Student: The target is an SCP2 domain-containing protein from Bacillales, and the site is a mostly helical, largely hydrophobic patch. The binder is a nanobody.

Target sequence: MRFARPSTEEVFAMIDAALKHDPAAAKGKEGVYQFDLQGEDGGIFQMIIDENGGRAVKGAEKEPNVILILEADHFKDLVAKELNPTVAFMSGKLKIKGNMGLALKLQTLLNSVNF

Starting nanobody: QVQLVESGGALVQPGGSLRLSCAASGFTVYDYRMPWYRQAPGKEREWVAAILPYSDSTSYEDSVKGRFTISRDDARNTVYLQMNSLKPEDTAVYYCARLDMTPYEIRFYWGQGTQVTVSS

Folding the sequences together gives this model.
């Protein structure tokens, strides 16, 4: 993976595993976060966080509280900490619909997940 | 009252340099996200550069990276955009802004803009 970029599905599988191994990291961040990833290797994915922890899935399993719209490659840049989320928003690479408070909490959550 | 006043825009030849200033009042620039945007004729406003609060952290749009430098003078409460190696495609009205991102809203406070024209 360090020499080739993981697929979007692999990234969300790693997120899912991380949420399951440390449910406490998701405390206070309850909600349904949808990722509308555009371009090659895109797709619709969700992070679903409740009082017992979180999970990540491919598809739109639940009604989202917040939708993040960006290219799959930019999403991978964000996860790899190679793109700042505020910069992504200012530059137009990231569009956010719905609950902004959850979008801001997502940054903290993803920073705690090692890839 | 939040106010932002841009200055320094001019007509310059390709390869020239300009320094834009954004004088702020009503808030301390060090505490806020301070982006520059530009709008060329017939195009949408686009992000150029930003300096982030409580740090010297800066970021740039790819086409200006290495040519433009954003900076902040806390004593003068002013943000600068140093523009070097200017090209005709840099022609635009340049806007500084304060960007607030809170759990309740995203809000821009815009200046009035300053015209930069790069032409032979």
């Amino acid at each position: 993976m360090r020499f080739a970029r993981p697929s979007t599905e692999e990234v969300f599988a790693m997120i899912d595993a991380a949420l399951k191994h440390d449910p406490a990291a998701a405390k206070g961040k309850e909600g349904v976060y949808q990722f509308d990833l555009q371009g090659e290797d895109g797709g619709i994915f969700q992070m679903i966080i409740d009082e017992n922890g979180g999970r990540a899935v491919k598809g739109a399993e639940k009604e989202p509280n917040v939708i993040l719209i960006l290219e799959a490659d930019h999403f991978k840049d964000l996860v790899a900490k190679e793109l700042n989320p505020t910069v992504a928003f200012m530059s137009g690479k990231l569009k956010i619909k719905g609950n902004m408070g959850l979008a801001l909490k997502l940054q903290t959550l993803l920073n705690s997940v090692n890839f | 009252q939040v106010q932002l006043v841009e200055s320094g825009g001019a007509l310059v030849q390709p390869g020239g340099s300009l320094r834009l200033s954004c004088a702020a009042s009503g808030f301390t620039v060090y505490d806020y996200r301070m982006p520059w945007y530009r709008q060329a004729p017939g195009k949408e406003r686009e992000w150029v550069a930003a300096i982030l609060p409580y740090s010297d952290s800066t970021s740039y749009e790819d086409s200006v990276k290495g040519r433009f430098t954003i900076s902040r003078d806390d004593a003068r409460n002013t943000v600068y955009l140093q523009m070097n190696s200017l090209k005709p495609e840099d022609t635009a009205v340049y806007y500084c802004a304060r960007l607030d991102m809170t759990p309740y809203e995203i809000r821009f406070y815009w200046g009035q803009g300053t015209q930069v024209t790069v032409s032979s």

How do they meet?

Tutor: Every structure and binding outcome here is a computational prediction, not an observation. Numbering runs sequentially along each chain, without an antibody scheme. The binder's Pro35, Trp47, Ala50 and Leu99 surround the target's Met90, whose backbone accepts a hydrogen bond from binder Tyr37. The CDR3 loop covers the target's Phe89, Met100 and Leu104.

Student: What happens to binding with methionine in place of the binder's Leu99?

Tutor: It is predicted to drop. This CDR3 leucine rests against the target's Phe89 and Met90, while the candidate has no reliable bound arrangement. Methionine is also hydrophobic, so leucine's branched shape may matter.

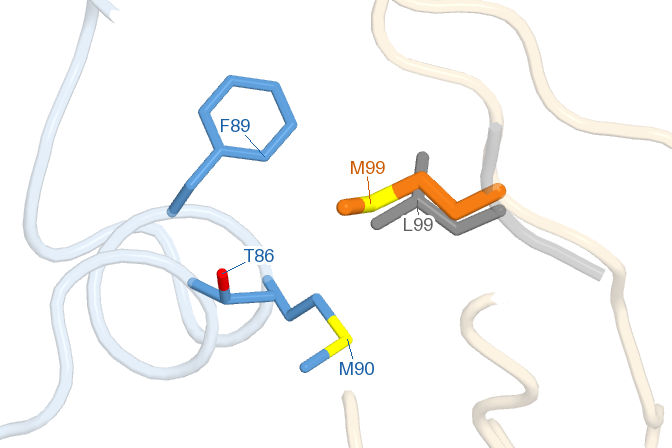
Methionine in place of Leu99 near target Thr86, Phe89 and Met90, with the old side chain gray, the new one orange and target residues blue. Only one of the repeated predictions is pictured each time, with dashes for its possible hydrogen bonds; only those that persist from model to model count as bonds in the text.

Student: Does valine in place of Thr102 favour binding or disfavour it?

Tutor: Disfavours it, by prediction. Thr102, in CDR3, only grazes the target's Leu104, yet exchanging its hydroxyl for a methyl leaves the binder's placement uncertain. That light contact doesn't explain the loss.

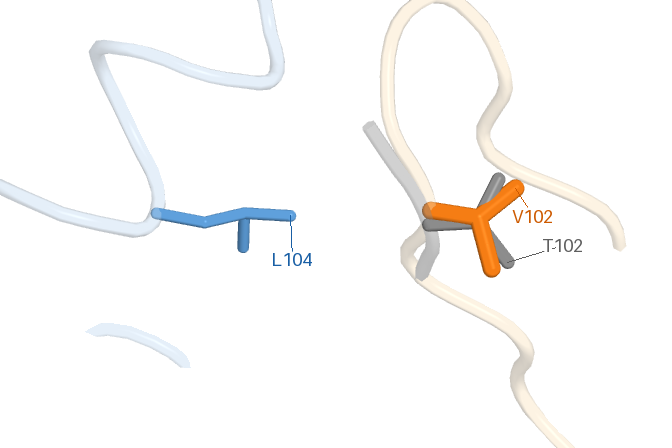
Valine in place of Thr102, beside target Leu104.

Student: Is isoleucine in place of Thr102 likely to hurt the interaction?

Tutor: Yes, it is expected to. Again no dependable complex emerges. Both nonpolar replacements lose ground, which suggests the hydroxyl is useful, even beside the target's greasy Leu104.

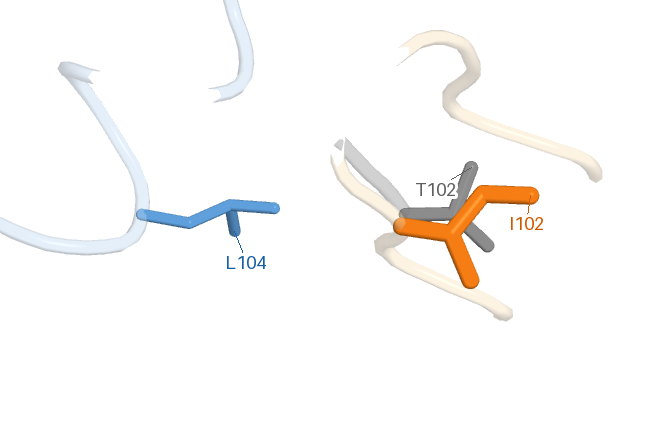
Isoleucine in place of Thr102, beside target Leu104.

Student: How does binding respond to arginine in place of Ser59?

Tutor: Predicted binding falls sharply. The small CDR2 serine sits against the target's Val87, and with arginine the binder cannot be placed with confidence. A long, charged side chain probably suits that nonpolar neighbour poorly.

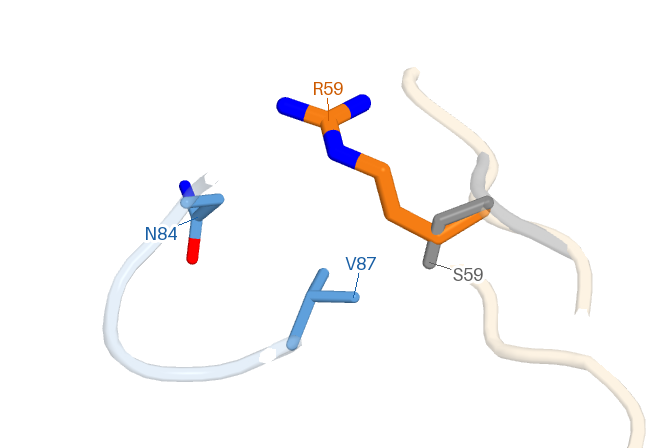
Arginine in place of Ser59, overlaid on the earlier design's pose near target Asn84 and Val87.

Student: Does aspartate in place of Arg33 help or hinder?

Tutor: It helps predicted binding, and this candidate replaces the start as the current lead. In CDR1, arginine lies against the target's Thr86, which aspartate hardly reaches. Since contact shrinks, the gain may come from shedding bulk or positive charge.

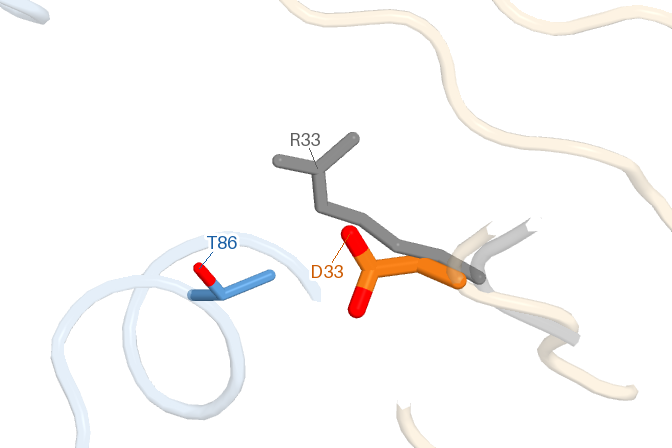
Aspartate in place of Arg33, beside target Thr86.

Student: Would glutamate in place of Leu99 harm the interaction?

Tutor: Yes, severely, according to the prediction. Leucine's packing on the target's Phe89 and Met90 gives way to an uncertain complex. Burying a carboxylate there would probably strip away its water with little compensation.

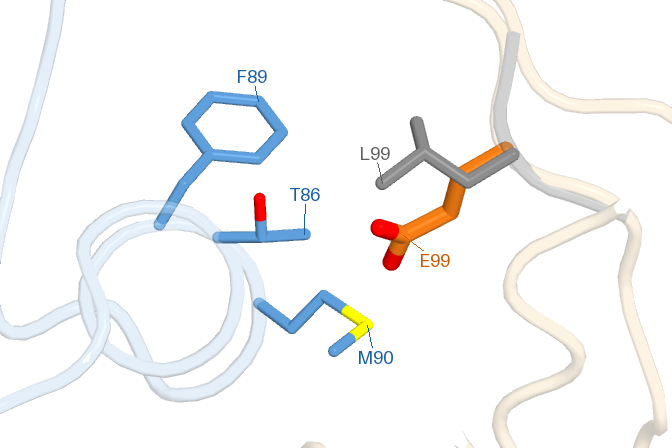
Glutamate in place of Leu99, overlaid on the earlier design's pose near target Thr86, Phe89 and Met90.

Student: What happens with tyrosine in place of both Asp33 and Ser59, plus leucine in place of Pro103?

Tutor: Modelled binding goes down. The tyrosines meet the target's Thr86 and Val87, respectively. In CDR3, leucine keeps proline's backbone hydrogen bond to target Gly101 and adds contact with target Lys105. Extra contact evidently guarantees nothing, though no single change can be blamed.

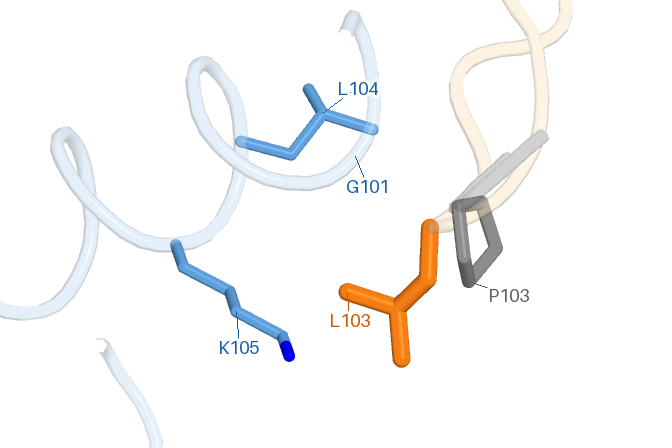
Leucine in place of Pro103, near target Gly101, Leu104 and Lys105.

Student: Does serine in place of Pro35 favour binding?

Tutor: It is predicted to disfavour it. The CDR1 proline nestles against the target's Met90, whereas serine only brushes it. Binder Asp33 gains contact with target Thr86, but apparently too little to make up for the nonpolar ring.

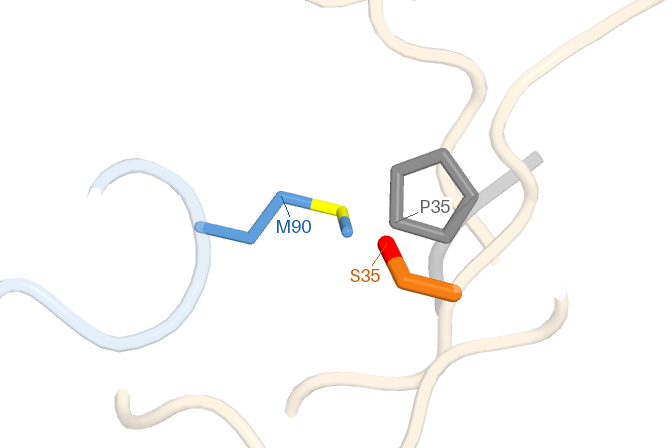
Serine in place of Pro35, beside target Met90.

Student: Is it likely to hurt if serine in place of Pro35 comes with arginine in place of Ser57 and lysine in place of Met101?

Tutor: Yes, computed binding is weaker than the current lead's. Serine again loosens contact with target Met90, and CDR2 position 57 has no lasting contact before or after. In CDR3, lysine touches target Leu104 as methionine does, but trades packing on target Thr86 for a hydrogen bond. Binder Asp33 and Ile106 also gain contact with target Thr86 and Leu104, respectively, without rescuing the combination.

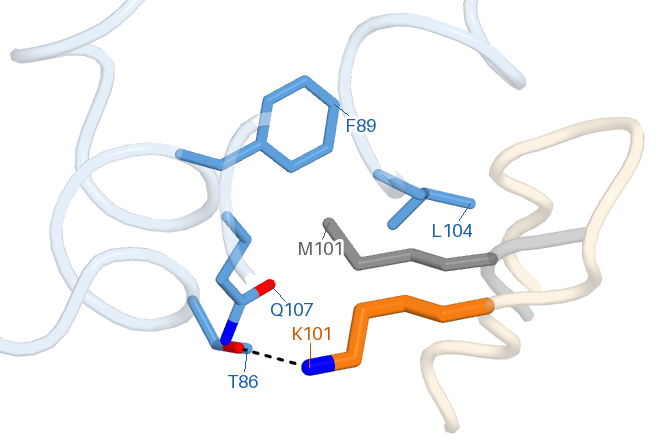
Lysine in place of Met101, near target Thr86, Phe89, Leu104 and Gln107.

Student: What does phenylalanine in place of Ile106 do to binding?

Tutor: Predicted binding rises greatly, making this the current lead. The CDR3 isoleucine contacts the target's Phe89 and Met100. Phenylalanine keeps both and reaches its Ile96 and Leu104, while binder Pro103 also settles against that leucine. The broad aromatic ring seems to fill this hydrophobic patch more completely.

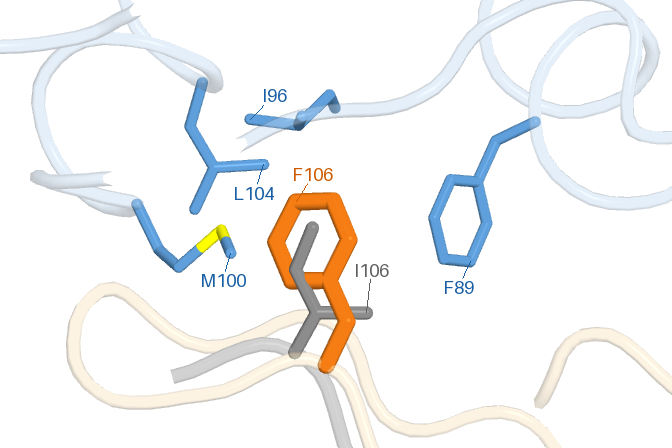
Phenylalanine in place of Ile106, among target Phe89, Ile96, Met100 and Leu104.

Student: Do tyrosine in place of Leu52, asparagine in place of Thr102 and leucine in place of Glu105 favour binding or disfavour it?

Tutor: They strongly disfavour it in the prediction. In the current lead, CDR2's Leu52 skims target Asn84 and Met90. Both CDR3 residues skim target Met100, with Thr102 also near target Leu104. The candidate has no trustworthy placement, so the cause stays unresolved.

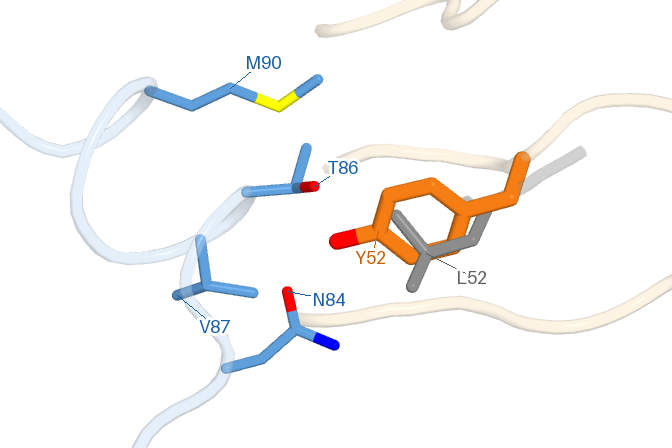
Tyrosine in place of Leu52, near target Asn84, Thr86, Val87 and Met90.

Student: Would proline in place of Asp33, alanine in place of Ser59 and aspartate in place of Tyr104 hurt the interaction?

Tutor: No, they are expected to help, and all three join the current lead. Proline presses against the target's Thr86 and Met90, which Asp33 only grazes. Alanine preserves contact with target Val87, and CDR3 position 104 still scarcely meets target Met100. Better nonpolar packing by proline is plausible, but its contribution isn't isolated.

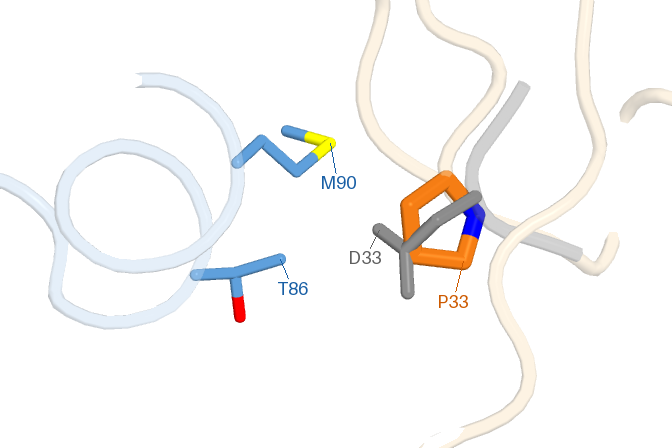
Proline in place of Asp33, beside target Thr86 and Met90.

Student: What happens with arginine in place of Pro33, phenylalanine in place of Leu99 and methionine in place of Phe108?

Tutor: Computed binding drops steeply, with no convincing complex. Pro33 normally contacts target Thr86 and Met90, Leu99 spans target Phe89 and Met90, and CDR3's Phe108 leans on that same Phe89. Reshaping all three probably disrupts the central fit.

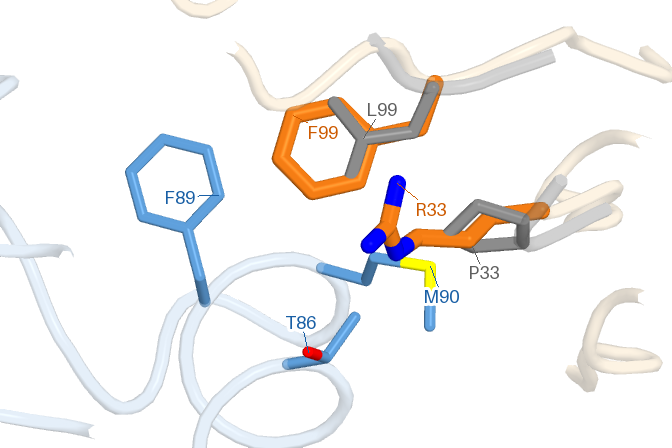
Phenylalanine in place of Leu99 and arginine in place of Pro33, near target Thr86, Phe89 and Met90.

Student: Do aspartate in place of Pro33, serine in place of Pro35 and phenylalanine in place of Met101 help or hinder?

Tutor: They hinder predicted binding considerably. Aspartate retains target Thr86 and Met90, and phenylalanine retains target Thr86 and Leu104, but serine nearly loses Met90. Binder Leu52 also stops packing against target Val87, as does Pro103 against target Leu104, suggesting that the disturbance spreads.

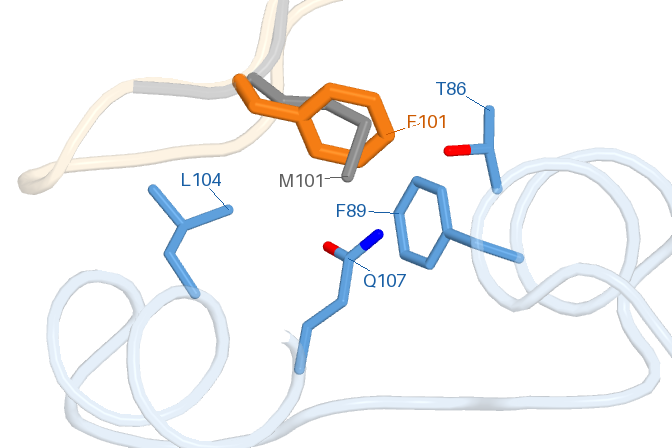
Phenylalanine in place of Met101, near target Thr86, Phe89, Leu104 and Gln107.

Student: Is glycine in place of Pro33 likely to hurt?

Tutor: Yes, weaker binding is predicted. Lacking a side chain, glycine loses the target's Thr86 and hardly reaches its Met90. This supports a role for proline's ring, through packing or perhaps loop stiffness.

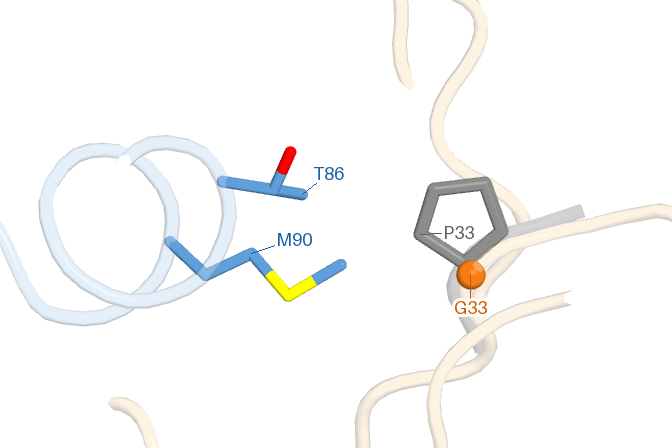
Glycine in place of Pro33, near target Thr86 and Met90.

Student: How does binding fare with phenylalanine in place of Leu99, threonine in place of Asp104 and aspartate in place of Glu105?

Tutor: It is expected to decline. Phenylalanine keeps target Phe89 and Met90 and adds Thr86, while binder Phe108 gains Met90. Binder positions 104 and 105 still only brush target Met100. The contacts don't explain the decline, although the larger ring may fit less comfortably than leucine.

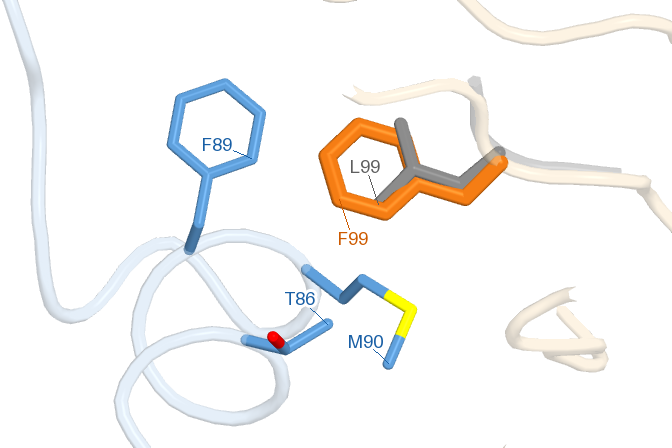
Phenylalanine in place of Leu99, near target Thr86, Phe89 and Met90.

Student: Which candidate is best overall?

Tutor: The one with proline in place of Arg33, alanine in place of Ser59, aspartate in place of Tyr104 and phenylalanine in place of Ile106. Its interface is confidently modelled, and its predicted binding is far better than the start's.

Final sequence: QVQLVESGGALVQPGGSLRLSCAASGFTVYDYPMPWYRQAPGKEREWVAAILPYSDSTAYEDSVKGRFTISRDDARNTVYLQMNSLKPEDTAVYYCARLDMTPDEFRFYWGQGTQVTVSS

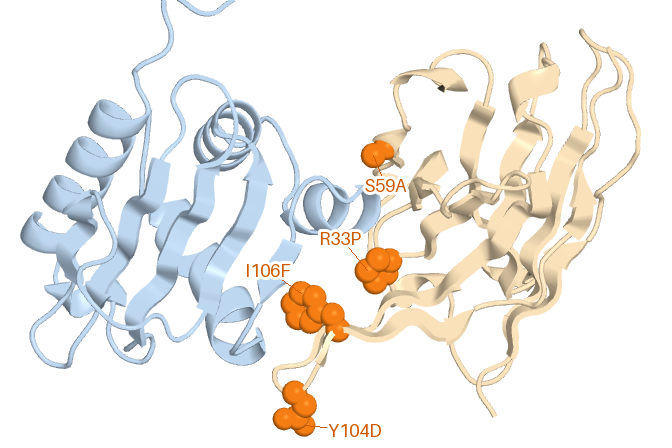
The whole final complex, with the target pale blue, the binder pale orange and side chains that differ from the start as orange spheres.

Student: So what does this target want from a binder?

Tutor: The predictions favour closely fitted nonpolar side chains. Binder Phe106 covers the target's Phe89, Ile96, Met100 and Leu104, with Leu99, Met101 and Phe108 extending that hydrophobic surface. Prolines at binder positions 33 and 35 join Trp47 and Ala50 around target Met90, while Leu52 and a small residue at 59 meet target Val87. Binder Tyr37 and the backbone of Pro103 hydrogen-bond to the target's backbone.

They also favour keeping the binder's Leu99 and Thr102, and avoiding arginine at 33 or 59, glycine at 33, serine at 35 and especially a negative charge at 99.